Reading the interface of a minibinder for a heavy metal-binding domain protein

The starting design is a 64-residue minibinder that lays two helices against a heavy metal-binding domain-containing protein from Carnobacteriaceae. All structures and binding effects described here are computed, not measured.

Target, possibly one domain of the full protein: MMLLTTTEHVVGYTIQKYCDVVFGEMMGFVEGLVDVAMDETELSDIREAAYLEMCMKASDLDANGIIGIRVHYQLLACGKVFVSCCGTAVKIEKA

Starting design: SEVEAFVRKGAPLIRYQLKLLKQVEENGNDPVAKAAIYRMIRFHIRQAGKAGGPKAVERLLSLV

Predicted complex (target, then binder):
Amino acid sequence: MMLLTTTEHVVGYTIQKYCDVVFGEMMGFVEGLVDVAMDETELSDIREAAYLEMCMKASDLDANGIIGIRVHYQLLACGKVFVSCCGTAVKIEKA
Amino acid sequence: SEVEAFVRKGAPLIRYQLKLLKQVEENGNDPVAKAAIYRMIRFHIRQAGKAGGPKAVERLLSLV
Repeated sequence: MMLLTTTEHVVGYTIQKYCDVVFGEMMGFVEGLVDVAMDETELSDIREAAYLEMCMKASDLDANGIIGIRVHYQLLACGKVFVSCCGTAVKIEKA
Repeated sequence: SEVEAFVRKGAPLIRYQLKLLKQVEENGNDPVAKAAIYRMIRFHIRQAGKAGGPKAVERLLSLV
């Protein structure tokens, strides 16, 4: 299971290897973006899809964690949102 | 094109989610984990449909 954190370390674990920087990016349509009642679950799904791509890339590097995660959002034309995230794929081990 | 972007992005991610689903089924079959996987697969299908209708969905699923 891939451990995700915004911090640089996880209490109780040591970093055995710094694999690489990994990115995930997702564009999606959000209904109601120009409405009073924007659907926050659609935005959350776009973010989760960006995370999934980042996790897939980390898994390809044989990582079991991603540290230092940052997330950015950008509003686009025509009711679209772009979400990007990055982090450092690592191998961690219980201390 | 926009349709191609959604299809090319979604197909490998659905395949990855199907791999994770198999792992979940083999390791305790946690229904919460499975629901999260299904939600993400539906997300990619819905996004392709919004971008290019049923034809885009068919193309997406043909690559999975």

On binder helix 1, F6 and K9 meet the target strand running from E25 to F29, while L13, Y16 and Q17 cover a helical patch around target L52 and M56. On binder helix 2, M40 and F43 rest near target D45 and A49, and Q47 reaches the strand. Salt bridges link basic binder residues to target E42, D45 and E53. Each round changes the current lead, the best design so far.

1. Binder F6 lies against target M27, G28 and F29. What does adding a hydroxyl with F6Y do? Prediction: computed binding goes down. Y6 hydrogen-bonds to the target M27 backbone but leaves G28, and binder K9 and H44 lose some packing. These losses may outweigh the new bond.

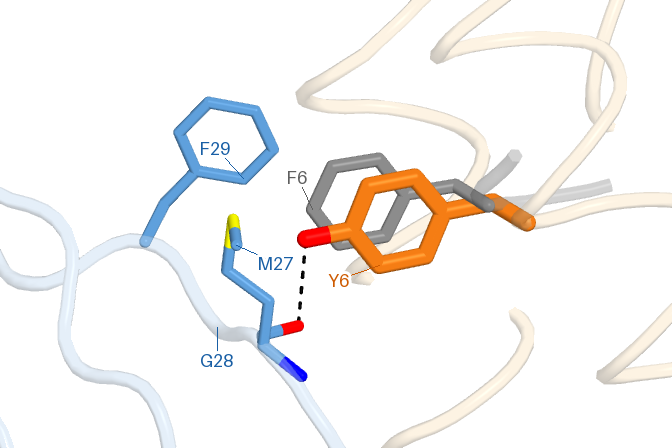
F6Y beside target M27, G28 and F29, with the old side chain gray, the new one orange and target residues blue. The close-ups each come from a single predicted structure, whose polar contacts are dashed; a bond that most other predictions lack is treated as absent in the text.

2. Binder K9 hydrogen-bonds to the target E25 backbone, touches M26 and forms a salt bridge with E53. How does K9R, which keeps the charge, compare? Prediction: the change is predicted to destabilize the complex greatly. Arginine retains the salt bridge but loses the backbone bond, suggesting that shape matters here as well as charge.

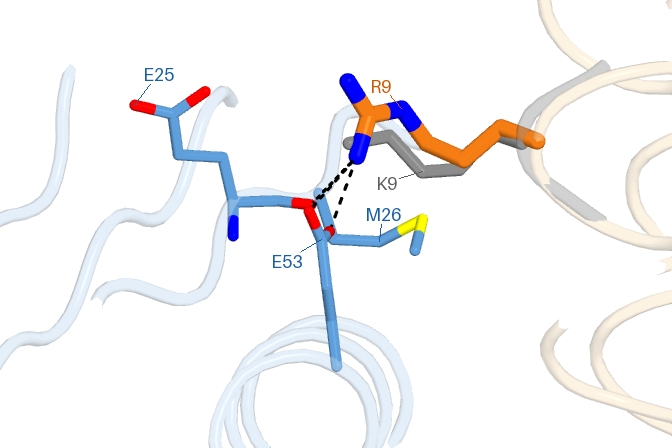
K9R with target E25, M26 and E53.

3. Binder F43 nestles among target M26, D45, I46 and A49. What follows from the polar replacement F43Q? Prediction: computed binding falls sharply. Of those partners, glutamine keeps only D45. The ring probably fills a largely nonpolar space between the target's strand and helix that an amide covers poorly.

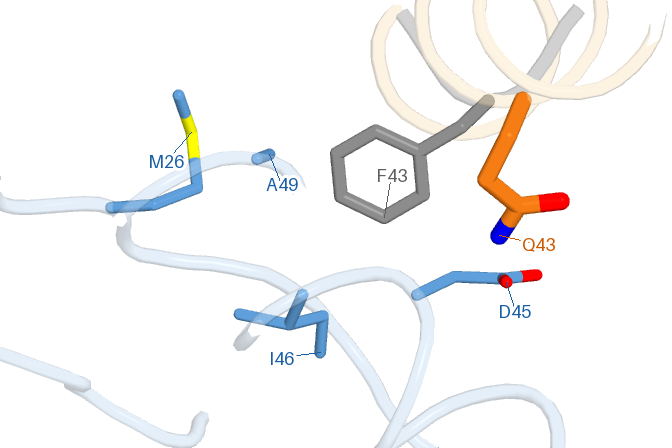
F43Q among target M26, D45, I46 and A49.

4. Binder L13 touches target E53 and M56, while binder K50 touches target F29 and pairs with E42. What happens with L13R and K50N together? Prediction: predicted binding is far weaker. R13 gains a salt bridge to target E53 and contact with M26 but leaves M56. N50 has no salt bridge, and binder K9 loses its backbone bond. Either change could be responsible.

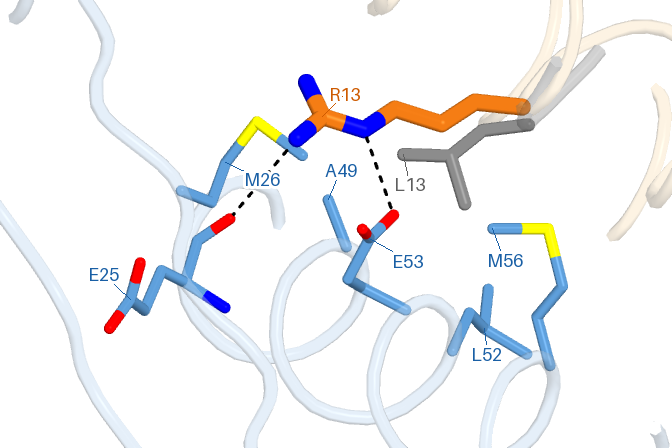
L13R near target M26, E53 and M56.

5. Binder Q23 has no lasting contact with the target. Does a negative charge there, Q23E, matter? Prediction: computed binding is essentially unchanged, and the current lead stays. The glutamate finds no partner either, which likely explains the indifference.

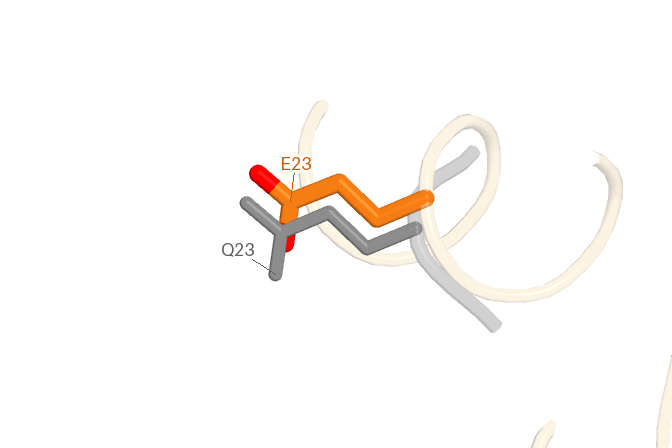
Q23E, with no target residue close enough to draw.

6. Binder Q17 rests on target L52. What comes of shortening it with Q17S? Prediction: the change is predicted to stabilize the complex, and it is carried forward. Serine only grazes L52, so added contact is not the explanation. A short side chain may spare the cost of confining a flexible, polar one against leucine.

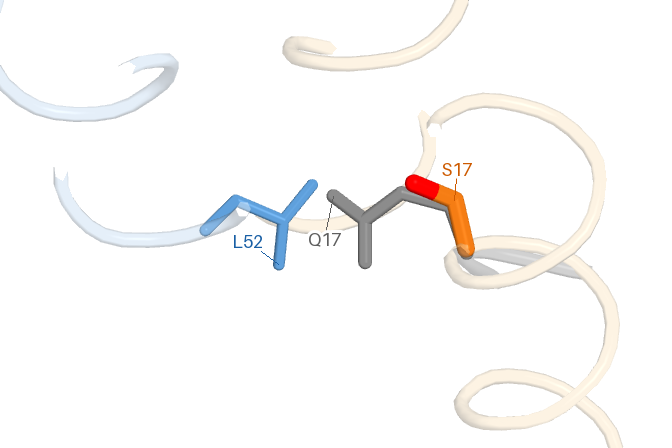
Q17S beside target L52.

7. Binder K9 links target E25, M26 and E53, and binder Q47 touches target G28 and hydrogen-bonds to the F29 backbone. How does K9R fare alongside Q47M? Prediction: predicted binding is weaker. R9 keeps both polar links this time but leaves target M26. M47 lies against target G28 and F29 without the hydrogen bond. Both losses could contribute.

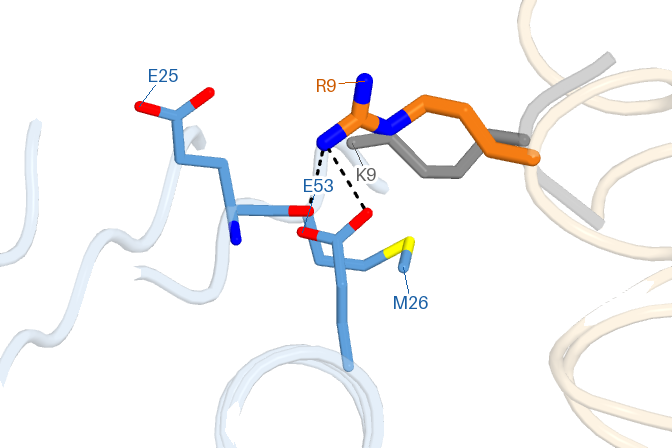
K9R near target E25, M26 and E53.

8. Binder F6 covers target M27 through F29, and binder H44 touches target M26. What if F6Y comes with H44L? Prediction: computed binding goes up, and both changes join the current lead. Y6 again bonds to the target M27 backbone, L44 lightly brushes target M26 and A49, and binder P12 gains contact with target M56. Leucine may suit these nonpolar surroundings better than histidine. However, H44L is untested alone and S17 is new since round 1, so the gain may depend on the combination.

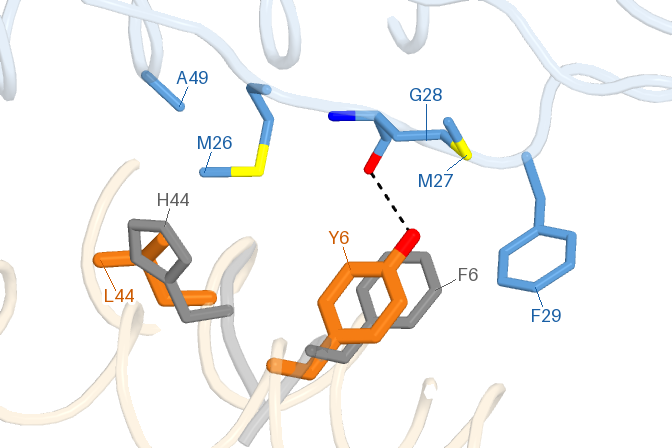
F6Y and H44L with target M26 through F29 and A49.

9. Binder S17 and K19 make only glancing contact with target L52 and S59, respectively. What do S17M and K19N bring? Prediction: the pair is predicted to destabilize the complex severely. M17 settles on target L52 while binder Y16 loses its contact there. N19 has no steady partner, and binder F43 leaves target A49. Methionine may crowd its neighbor, though K19N could share the blame.

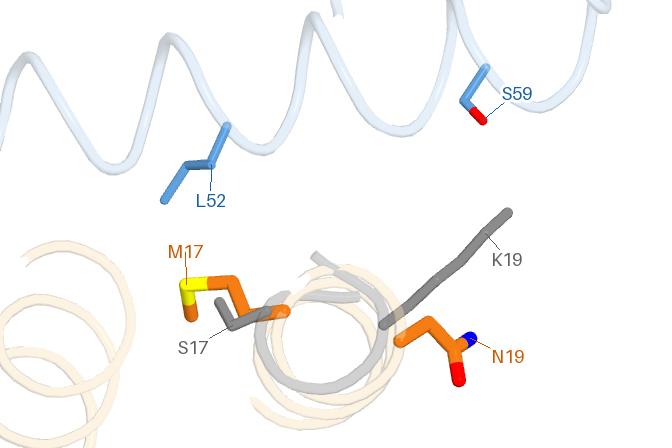
S17M and K19N with target L52 and S59.

10. Binder M40 lies across target E48, A49 and L52. How does the more polar M40Q compare? Prediction: computed binding holds about level, and methionine stays. Glutamine reaches the same residues, so length may count for more than hydrophobicity here.

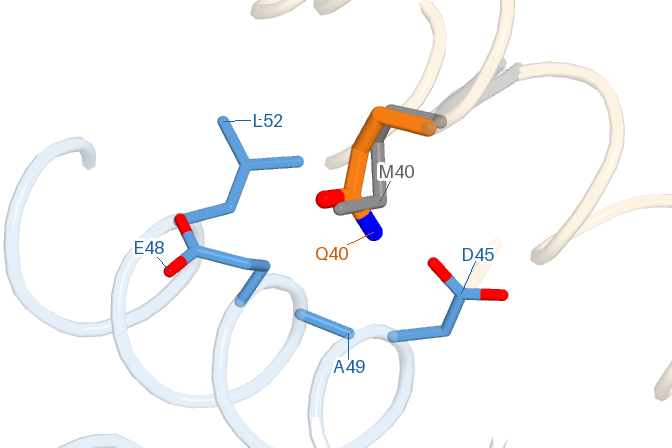
M40Q near target D45, E48, A49 and L52.

11. Binder L13 sits against target L52, E53 and M56, and binder S17 skims target L52. What results from L13I with the reversal S17Q? Prediction: predicted binding is much weaker. I13 misses target M56, Q17 returns to target L52, and binder F43 leaves target A49. Undoing round 6 probably costs something, and isoleucine's branching near the backbone may add to it.

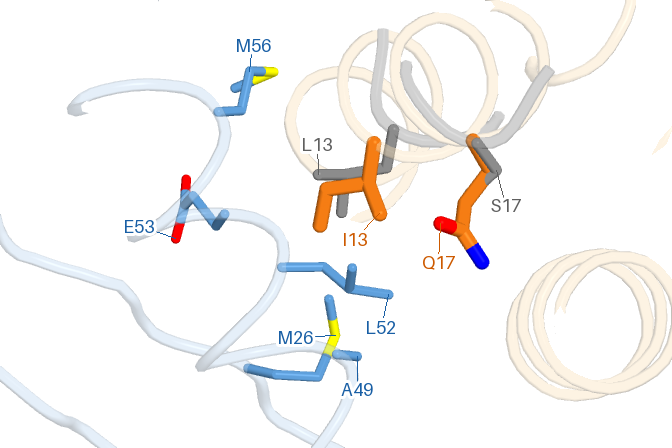
L13I and S17Q near target L52, E53 and M56.

12. With binder L13 still against target L52, E53 and M56, what does the larger L13F do alone? Prediction: computed binding drops steeply. The ring keeps those partners and adds target A49, but binder K9, P12 and F43 lose contact with target M26, M56 and A49, respectively. Although binder Y6 and F43 now reach target M26, the extra bulk seems to disturb the surrounding fit.

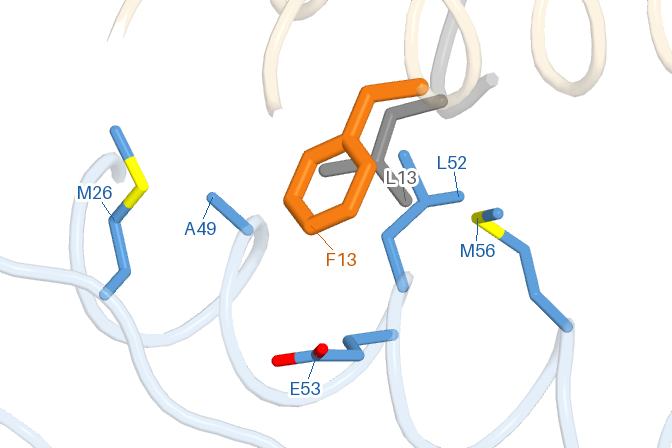
L13F among target M26, A49, L52, E53 and M56.

13. Binder Y16 spreads over target L52, C55, M56 and S59. What is the effect of Y16M? Prediction: predicted binding is weaker. Methionine retains only target M56, suggesting that a broad ring covers this helical surface better than a slender chain.

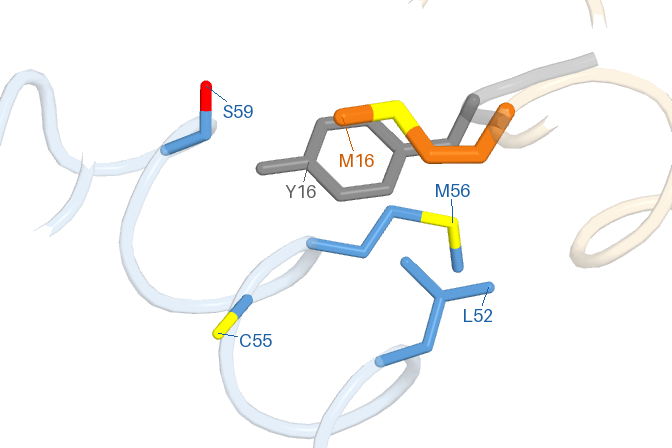
Y16M with target L52, C55, M56 and S59.

14. Binder P12, within helix 1, leans on target M56. Where does P12A take the design? Prediction: the change is predicted to stabilize the complex, and it enters the current lead. Alanine hardly reaches M56. Binder Y6 gains packing with target M26 and binder K9 with target E53, while other contacts disappear, including the salt bridge from binder E2 to target K80. These mixed shifts give no clear explanation. Alanine may simply support the helix better, since proline lacks a backbone hydrogen-bond donor.

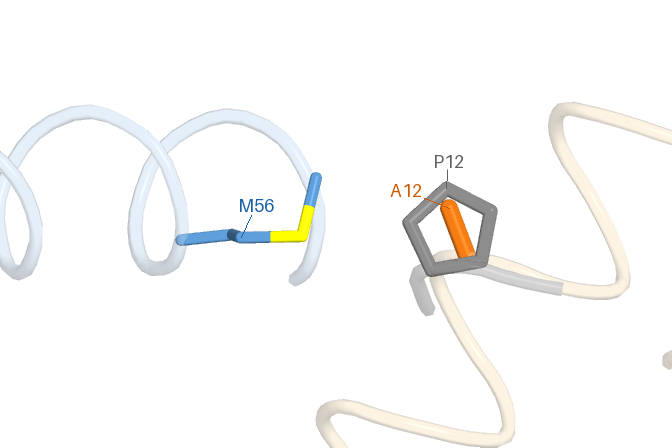
P12A beside target M56.

15. Binder G10 has no regular target partner, and binder M40 touches target E48, A49 and L52. How do G10S and M40Q play out? Prediction: computed binding barely moves, and neither is kept. S10 stays out of the interface, and Q40 gives up target A49 as binder F43 regains it. Position 40 again appears tolerant of glutamine.

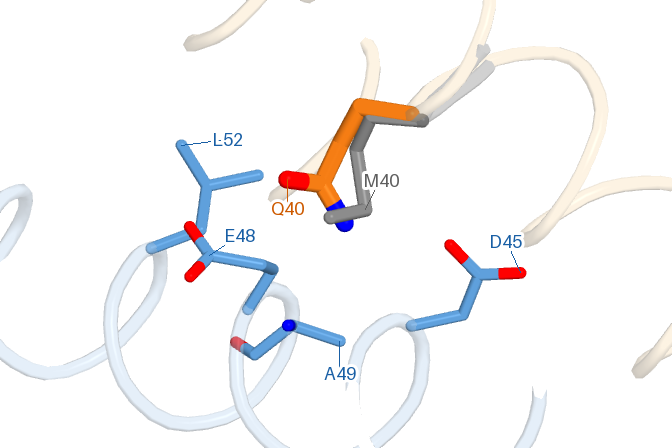
M40Q with target D45, E48, A49 and L52.

16. Binder L20 grazes target L52, while binder Q47 touches target M26 and bonds to the F29 backbone. What about L20G with Q47H? Prediction: computed binding goes down. H47 bonds to the target M27 backbone instead, and binder Y6 loses its own bond there, along with contact to target M26 and F29. G20 only brushes target M1. Histidine may compete with the tyrosine, and glycine may loosen the helix, but the effects cannot be separated.

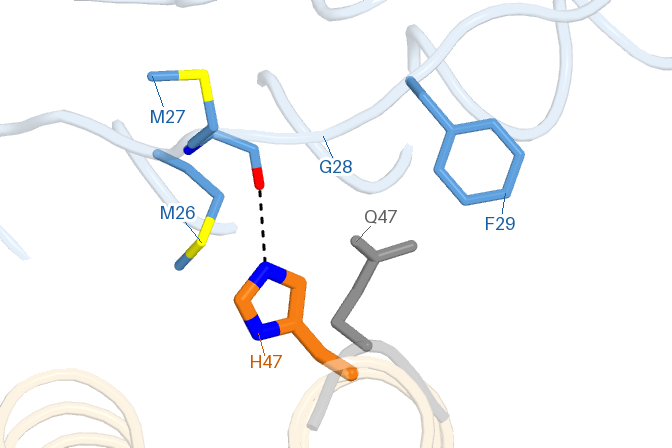
Q47H along target M26, M27, G28 and F29.

17. Binder S17 skims target L52, and binder R46 has no persistent target contact in the current lead. What do S17V and R46M do? Prediction: predicted binding is about the same, and the current lead stands. Valine touches L52 just as lightly, and M46 finds no steady partner. This fits the idea that position 17 accepts short side chains.

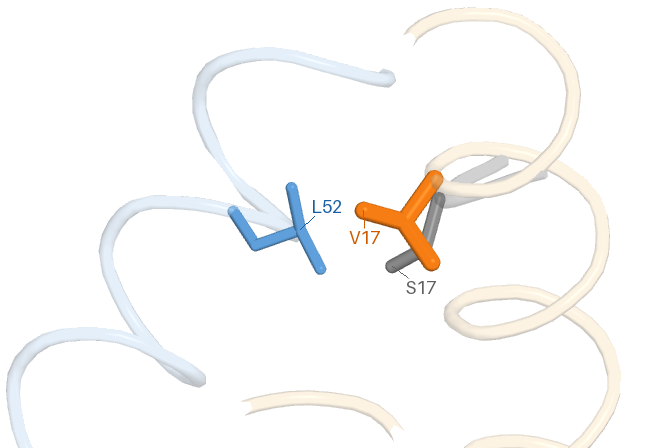
S17V beside target L52.

The best design overall is the one from round 14, carrying F6Y, P12A, Q17S and H44L. Its predicted binding is far stronger than that of the starting design, and its interface is modelled with confidence.

Final design: SEVEAYVRKGAALIRYSLKLLKQVEENGNDPVAKAAIYRMIRFLIRQAGKAGGPKAVERLLSLV

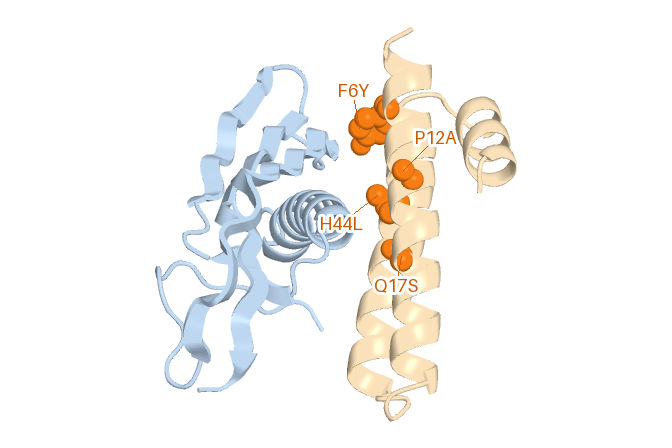
The final complex, with the target pale blue, the binder pale orange and the side chains that differ from the start as orange spheres.

Against the target's helical surface, the predictions favor closely fitted hydrophobic side chains: leucine at binder position 13 and tyrosine at 16 over target L52 and M56, and phenylalanine at 43 against target D45 and I46. Binder position 40 accepts methionine or glutamine. Beside these anchors, they favor alanine over proline at 12 and a short residue at 17.

Along the target strand, the favored design makes backbone hydrogen bonds from binder K9 to target E25, from binder Q47 to target F29, and from binder Y6 to target M27, though that tyrosine is favored only in a design that also has L44 and S17. Binder K9, R39 and K50 pair with target E53, D45 and E31, respectively.

The predictions argue against arginine at binder position 9, phenylalanine at 13, and giving up the ring at 16 or 43. Paired changes also cast doubt on arginine or isoleucine at 13, methionine at 17 and replacing Q47. An added contact is best judged together with whatever its neighbors lose.